# Design review: a helical minibinder for an Aha1-like domain

The target was an Activator of Hsp90 ATPase homologue 1/2-like C-terminal domain-containing protein from Alphaproteobacteria. The sequence used may represent just one of its domains.

Target sequence: MSERIEQEEIINASAADIYAALTQADIFREMTGPPAEISADEGGEFSLFGGFITGRNIELVSGVRLVQAWRSKSWDEGVYSVVLFTFEEADGKTLVKLVHTGFPVDQKPHLEEGWHKNYWSNLSQKFG

Starting binder, 64 residues: SMFAYLAKKLEKAKNPEERFVIIVKFLTRIEINKEKYKDDPEVQKLLEDFEDALWEAFKEVRKQ

The two are predicted to dock like this:
């Protein structure tokens, strides 16, 4: 039975802008600082935060849904989790929802904090 | 029949990368349906059972 993280944030931007920040390497790198490489295609690989996070984009529905096979560099080789982002835009802002499953159980506290520190904080600062 | 549909999709896959993508798409569909049917515990149980099977299949695919 896999562990599960659910988080959400309201970001002061359109769904399209937030989606672009998560799928375009130059925008992600500018927002977060470390090197980022992203192939925004089905099965396309990404390397984020200077290579500490890697994976594959699985489903890319612009401004609606982003699905990734996602892993930390520290995890055993071949271990991937699943990340689901969904975007609900209203009144010039977007509710961004995250569902993260399949990560190693002992990683849950680090991942819960990491989503806040490395994703939500940066998105809010960029669009805030 | 989601098991049968999954098996059919996996049989048509040409390489481990395609199988990887297929399984993650099915895992995602489960998460979407968990939200859609969040107030239906019988559906939640069925989704959890299928999810467990999918995670086992995913472990096998990542060895390829």

The site lay mostly on the target's β-strands. Its nonpolar surface included Ile58, Val67, Ala69, Val82, Leu84 and Val99, along with Tyr80 from a loop, and its charged residues included Arg4, Glu42, Arg56, Glu59 and Arg65. The binder met this surface with helices 2 and 3.

All structures and binding effects here were computed rather than measured, and could be mistaken. Each variant was built on and compared with the best design so far, called the template.

## 1. V21I + R62G

The V21I + R62G variant's predicted affinity for the target increased, and it became the template. In helix 2, Val21 had rested against target Glu42 and Ile58; the larger isoleucine kept both and also reached Gly43. In helix 3, Arg62 had lain against target Gly78 and Val79, whereas glycine only brushed Gly78. Fuller packing at position 21 was a plausible cause, but neither replacement was tested alone.

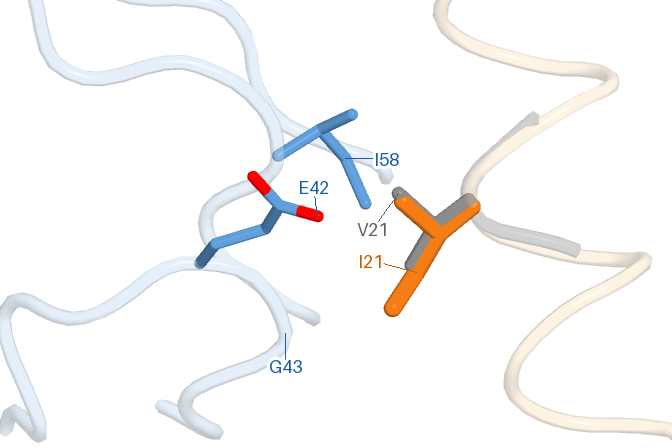
V21I beside target Glu42, Gly43 and Ile58, with the old side chain gray, the new one orange and target residues blue. Only one of the repeated predictions is pictured each time, with dashes for its possible hydrogen bonds; the text follows the consensus of the predictions, so the two can differ.

## 2. T28S + R29E

T28S + R29E left predicted affinity about where it was, and the template stood. In helix 2, serine kept Thr28's contact with target Val67 but lost Leu84. Arg29 had only grazed target Glu59, and glutamate put a like charge near it. Either both changes mattered little or their effects offset each other.

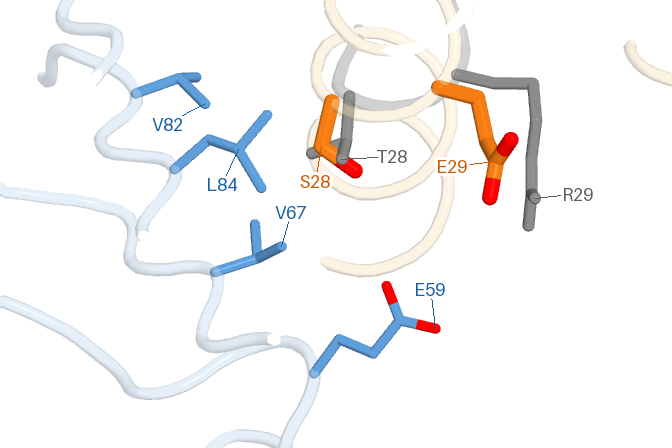
T28S and R29E with target Glu59, Val67, Val82 and Leu84.

## 3. E17N

Within the binder, the E17N change did not appreciably alter modelled affinity and was not kept. Glu17, in helix 2, had packed against target Arg56 and formed a salt bridge with it, while the neutral asparagine hardly reached it. The bridge apparently contributed little, as is common for ion pairs that compete with water.

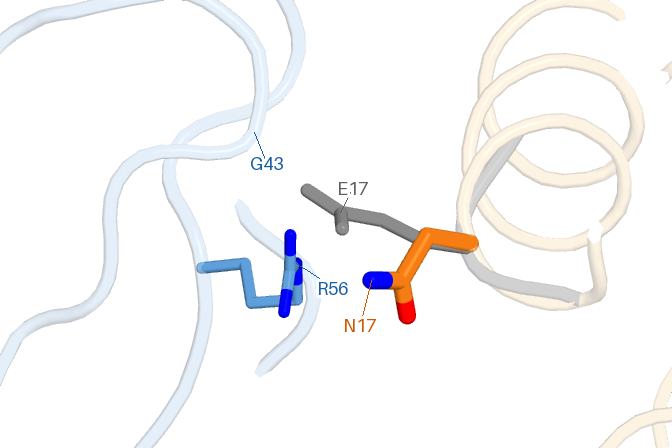
E17N with target Gly43 and Arg56.

## 4. K34F

The prediction was that K34F weakened binding, so it was dropped. Lys34, in helix 2, had sat near the like charge of target Arg4. Phenylalanine removed that pairing and leaned on target Met1 instead. These contacts did not explain the loss, though a chain terminus may offer an aromatic ring little shelter.

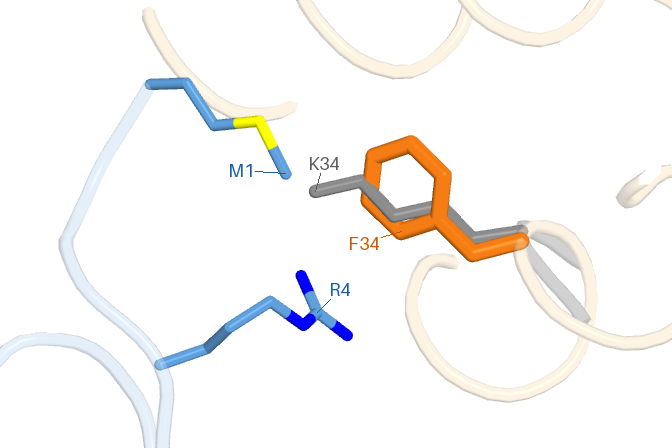
K34F with target Met1 and Arg4.

## 5. F20Y

The F20Y variant's computed affinity decreased sharply, and it was set aside. Phe20, in helix 2, had nestled among target Arg56, Ile58, Ala69 and Tyr80. Tyrosine lost all of these and merely skimmed Gly78. Binder Ile21 also lost target Gly43, and binder Thr28 lost target Leu84. The pocket probably had no room or hydrogen-bond partner for the added hydroxyl, displacing the ring and disturbing the helix's fit.

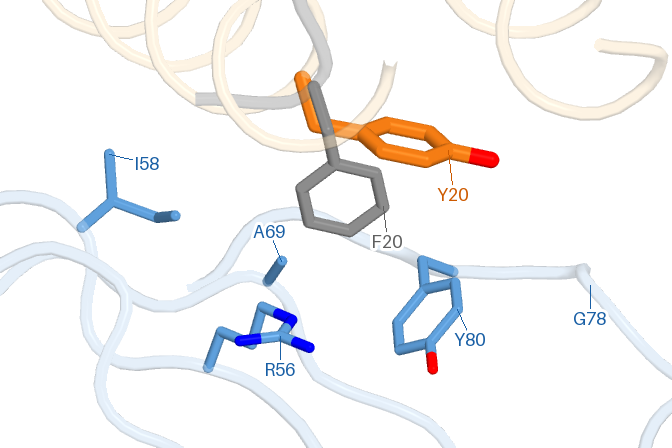
F20Y with target Arg56, Ile58, Ala69, Gly78 and Tyr80.

## 6. R29P

R29P greatly weakened predicted affinity and was discarded. Arg29 had made only glancing contact with target Glu59, yet the proline variant could not be placed on the target with confidence. Since glutamate had been tolerated here in variant 2, the likely cause was the backbone: proline lacks the amide hydrogen needed within a helix and may have kinked helix 2.

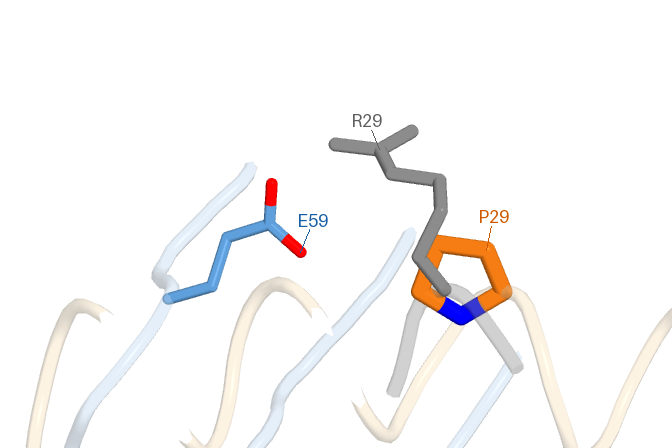
R29P with target Glu59.

## 7. D52I

The D52I change had no clear effect on modelled affinity, and the template was retained. Asp52, in helix 3, had just brushed target Met1, and isoleucine found no consistent partner. Added hydrophobicity presumably gained nothing with no surface to bury it against.

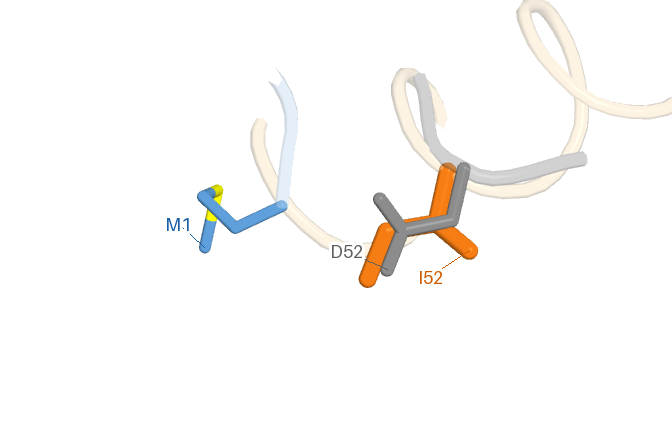
D52I with target Met1.

## 8. E31R + W55D

E31R + W55D was expected to weaken binding severely and was not adopted. Glu31, in helix 2, had formed a salt bridge with target Arg4 and touched Val99. Arginine still reached Val99 but pressed a positive charge against Arg4. Trp55, in helix 3, had covered target Val82, Thr101 and Gly102, which aspartate exchanged for a hydrogen bond to Ser2.

Elsewhere, binder Glu51 paired with target Arg4, binder Phe58 gained target Ser81 and Val82, and binder Phe20 lost target Arg56. Charge repulsion and the missing indole ring could each have been costly, and their shares could not be separated.

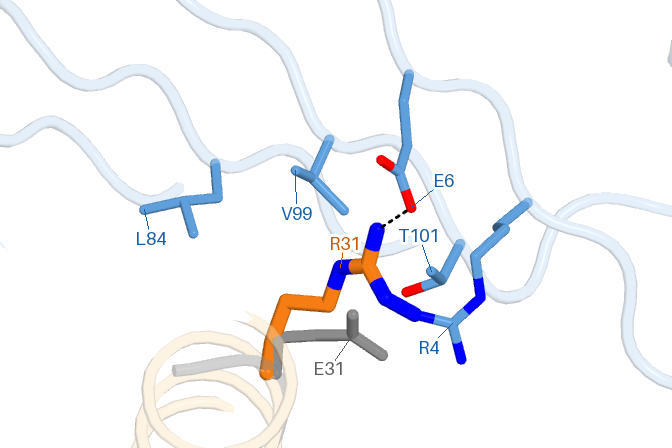
E31R with target Arg4, Glu6, Leu84, Val99 and Thr101.

## 9. T28A

The T28A variant's predicted affinity increased, and it became the template. Thr28 had touched target Val67 and Leu84. Alanine kept only Val67, while binder Glu31 gained target Thr101. A small, nonpolar side chain that favors helices may have let helix 2 settle better on the strands. Serine, also small, had brought no gain alongside R29E, perhaps because of its hydroxyl or that second replacement.

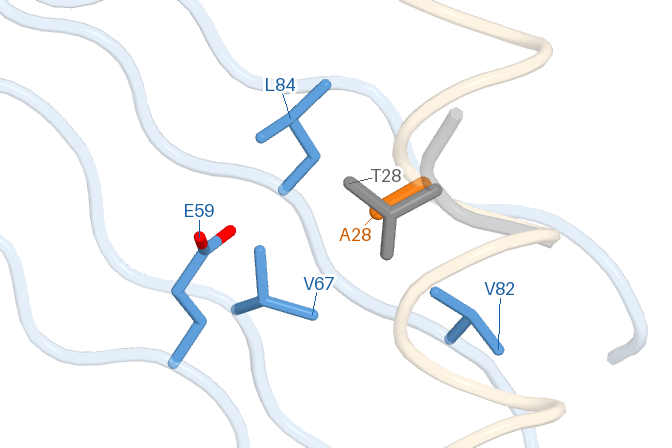
T28A with target Glu59, Val67, Val82 and Leu84.

## 10. I21T + E31R

I21T + E31R lowered computed affinity drastically and was dropped. Ile21 had packed against target Glu42, Gly43 and Ile58, and Glu31 had engaged Arg4, Val99 and Thr101. No reliable bound arrangement emerged for the variant. A smaller, more polar residue at 21 and a reversed charge at 31 may have loosened helix 2 at separate points.

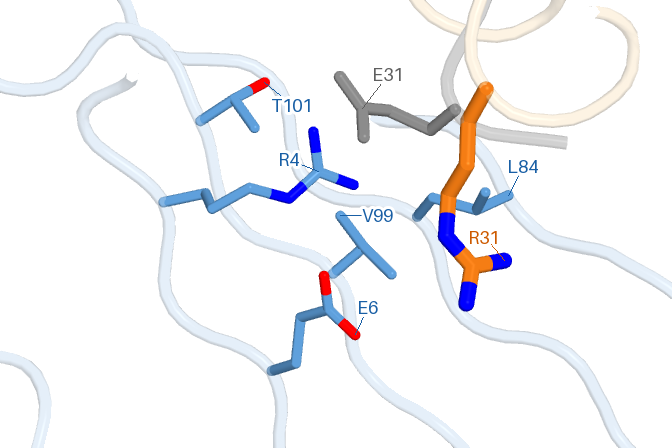
E31R with target Arg4, Glu6, Leu84, Val99 and Thr101.

## 11. D52E

The D52E change left modelled affinity essentially unaltered and was not kept. Neither acid made lasting contact with the target, consistent with the earlier tolerance of isoleucine. Binder Arg29, which in this template formed a salt bridge with target Glu59 and lay near Arg65, lost both interactions with no evident net effect.

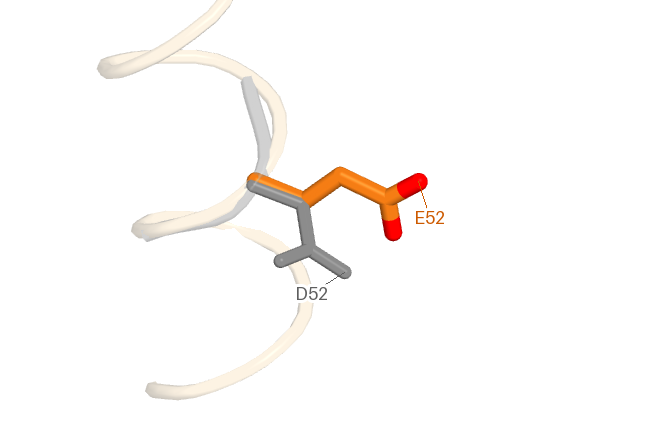
D52E, with no target residue near enough to be drawn.

## 12. E31R + K34P

The prediction was that E31R + K34P weakened binding greatly, and the template stood. Glu31 and Lys34 had both faced target Arg4, one attracting it and the other sharing its charge. The variant yielded no trustworthy complex. Every variant carrying Arg31 had fared very poorly, which suggested repulsion from Arg4. However, it never appeared alone, and here proline could also have disrupted helix 2.

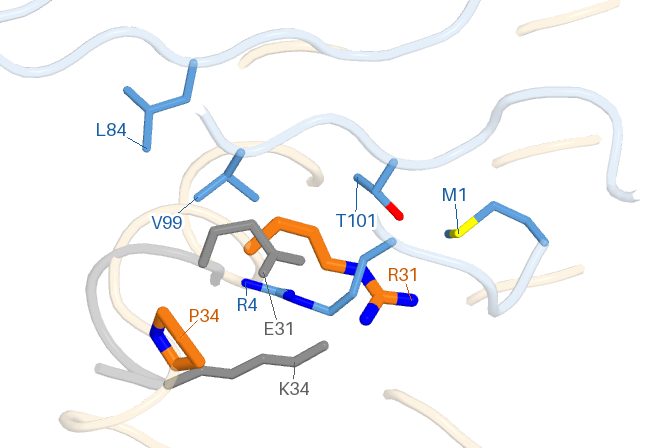
E31R and K34P with target Met1, Arg4, Leu84, Val99 and Thr101.

## 13. E17N

On the newer template, the E17N variant's predicted affinity was roughly maintained, and the replacement was not adopted. Asparagine traded Glu17's salt bridge with target Arg56 for a hydrogen bond, and binder Asp52 gained a hydrogen bond to the backbone of target Met1. As in variant 3, a negative charge at 17 seemed optional.

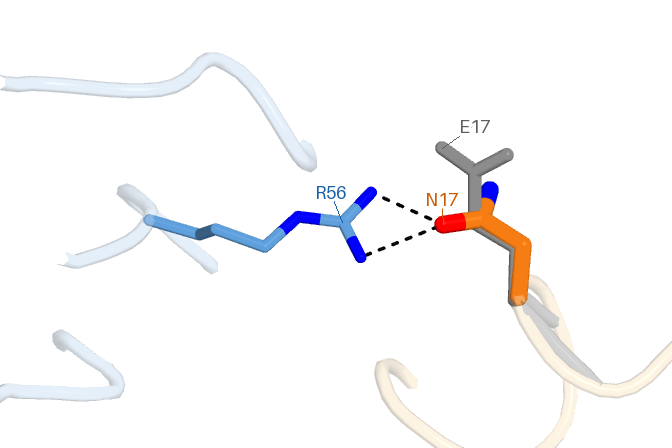
E17N with target Arg56.

## 14. K25L

K25L left computed affinity much as it was, so lysine stayed. Lys25, in helix 2, had formed a salt bridge with target Glu42 and lain against Ile58. Leucine touched Glu59 instead, while binder Ile32 picked up target Leu84. The new packing may have balanced the loss, or the bridge may have been worth little.

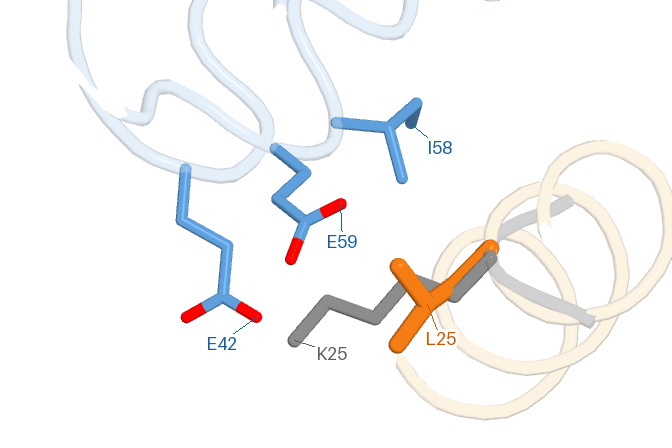
K25L with target Glu42, Ile58 and Glu59.

## 15. I21R + E31M

The I21R + E31M change decreased modelled affinity and was set aside. Arginine at 21 kept target Ile58 but lost Glu42 and Gly43, forming no salt bridge despite the nearby acid. Methionine at 31 gave up the bridge to target Arg4, kept Val99 and Thr101, and added Val82 and Leu84. Binder Ile32 also reached target Leu84, while binder Glu35 came near the like charge of target Glu6. The wider nonpolar contact apparently failed to cover the losses, though neither replacement could be singled out.

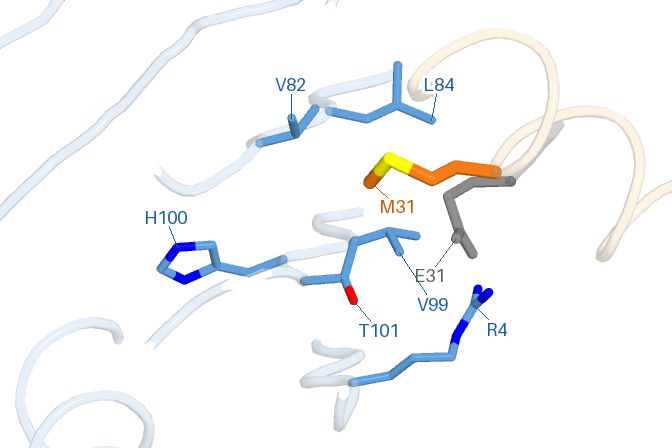
E31M with target Arg4, Val82, Leu84, Val99, His100 and Thr101.

## 16. E17D + F58I

E17D + F58I was expected to leave binding about unchanged and was not carried forward. Aspartate preserved the salt bridge to target Arg56. In helix 3, Phe58 had rested on target Tyr80, whereas isoleucine had no regular partner. Binder Lys25 gained packing against target Glu42, but binder Phe20 lost target Ile58 and binder Trp55 lost target Thr101. The ring at 58 appeared dispensable, at least in this combination.

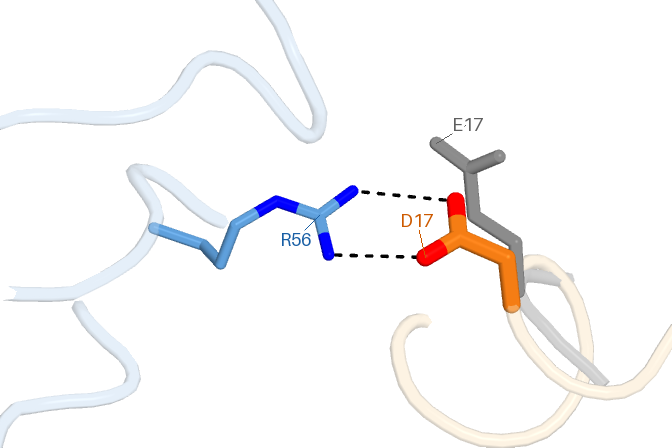
E17D with target Arg56.

## 17. R29S

The R29S variant's predicted affinity held roughly level, and the template was retained. Arg29 had paired with target Glu59 while sitting near Arg65, and serine engaged neither. Removing an attraction and a repulsion together may have cancelled out. The result also supported a backbone explanation for the proline variant.

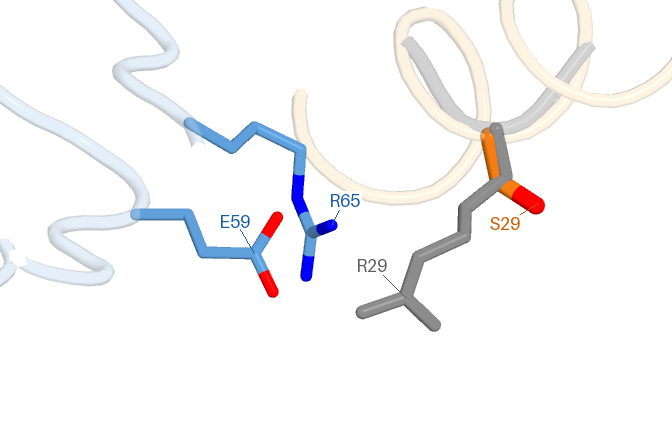
R29S with target Glu59 and Arg65.

## 18. L27Y

L27Y markedly weakened computed affinity and was discarded. Leu27, in helix 2, had packed against target Val82; tyrosine kept that contact and added a hydrogen bond to Ser2. However, binder Trp55 lost target Val82 and Thr101. Binder Ile32 and Phe58 gained target Leu84 and Ser81, respectively, and binder Glu35 approached the like-charged target Glu6. The bulky ring probably crowded the tryptophan out of position, at a cost the hydrogen bond could not repay.

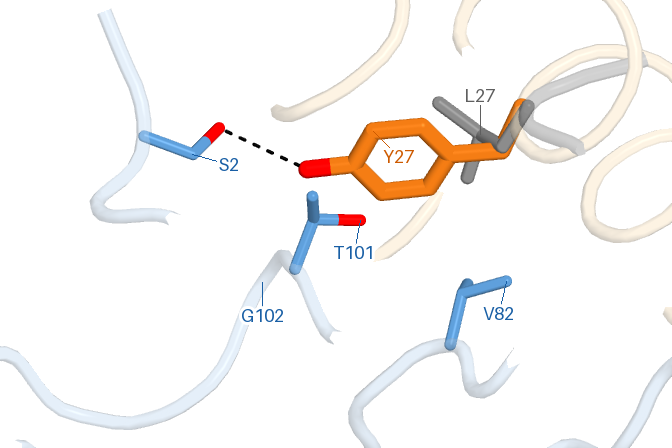
L27Y with target Ser2, Val82, Thr101 and Gly102.

## 19. V24A

The V24A change increased modelled affinity and was carried forward. Val24, in helix 2, had touched target Ile58 and Val82, and alanine kept only Ile58. Other binder residues gained packing, however: Glu17 against target Arg56, Ile32 against target Leu84 and Phe58 against target Val82. As with Thr28 one turn away, removing a β-branched side chain may have steadied the helix and let its neighbors sit closer.

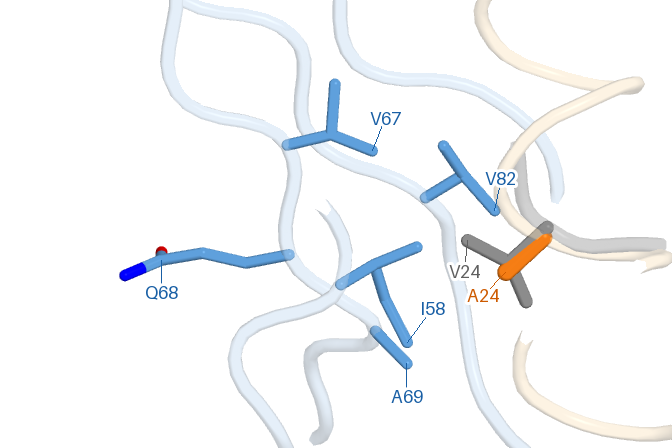
V24A with target Ile58, Val67, Gln68, Ala69 and Val82.

## The resulting design

The best design overall carried V21I + V24A + T28A + R62G. It was predicted to bind far better than the starting binder, and its interface was modelled with confidence.

Final sequence: SMFAYLAKKLEKAKNPEERFIIIAKFLARIEINKEKYKDDPEVQKLLEDFEDALWEAFKEVGKQ

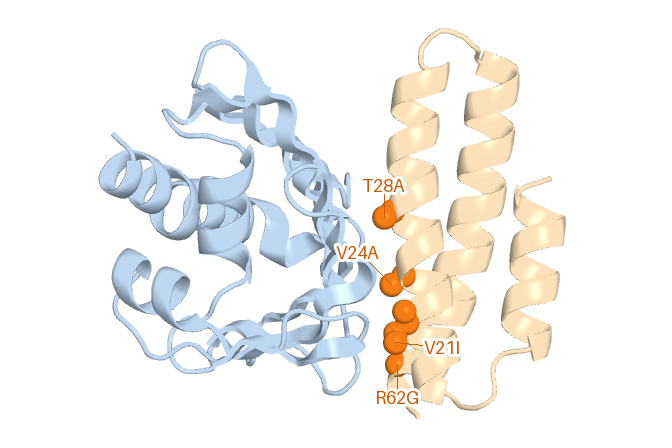
The final complex, with the target pale blue, the binder pale orange and the side chains that differ from the start as orange spheres.

## What this target wanted from a binder

The predictions favored a helix 2 with small side chains at the center of its binding face and larger ones around them. Alanine suited binder positions 24 and 28, over target Ile58 and Val67. Phe20 filled the pocket formed by target Arg56, Ile58, Ala69 and Tyr80, and Leu27 fitted against Val82. Less directly, because the evidence came from paired replacements, the predictions favored isoleucine at 21 near target Gly43, glutamate at 31 facing target Arg4, and tryptophan at 55 over target Val82, Thr101 and Gly102.

Binder positions 17, 25, 29 and 52 were more permissive, and the salt bridges made by the first three could each be removed at little predicted cost. The large side chains at 58 and 62 also appeared expendable, although neither was replaced alone.

The predictions argued against tyrosine at 20 or 27, phenylalanine at 34, proline within helix 2 and, probably, a positive charge at 31. Overall, they favored a close nonpolar fit along an intact helix over added bulk or extra hydrogen bonds.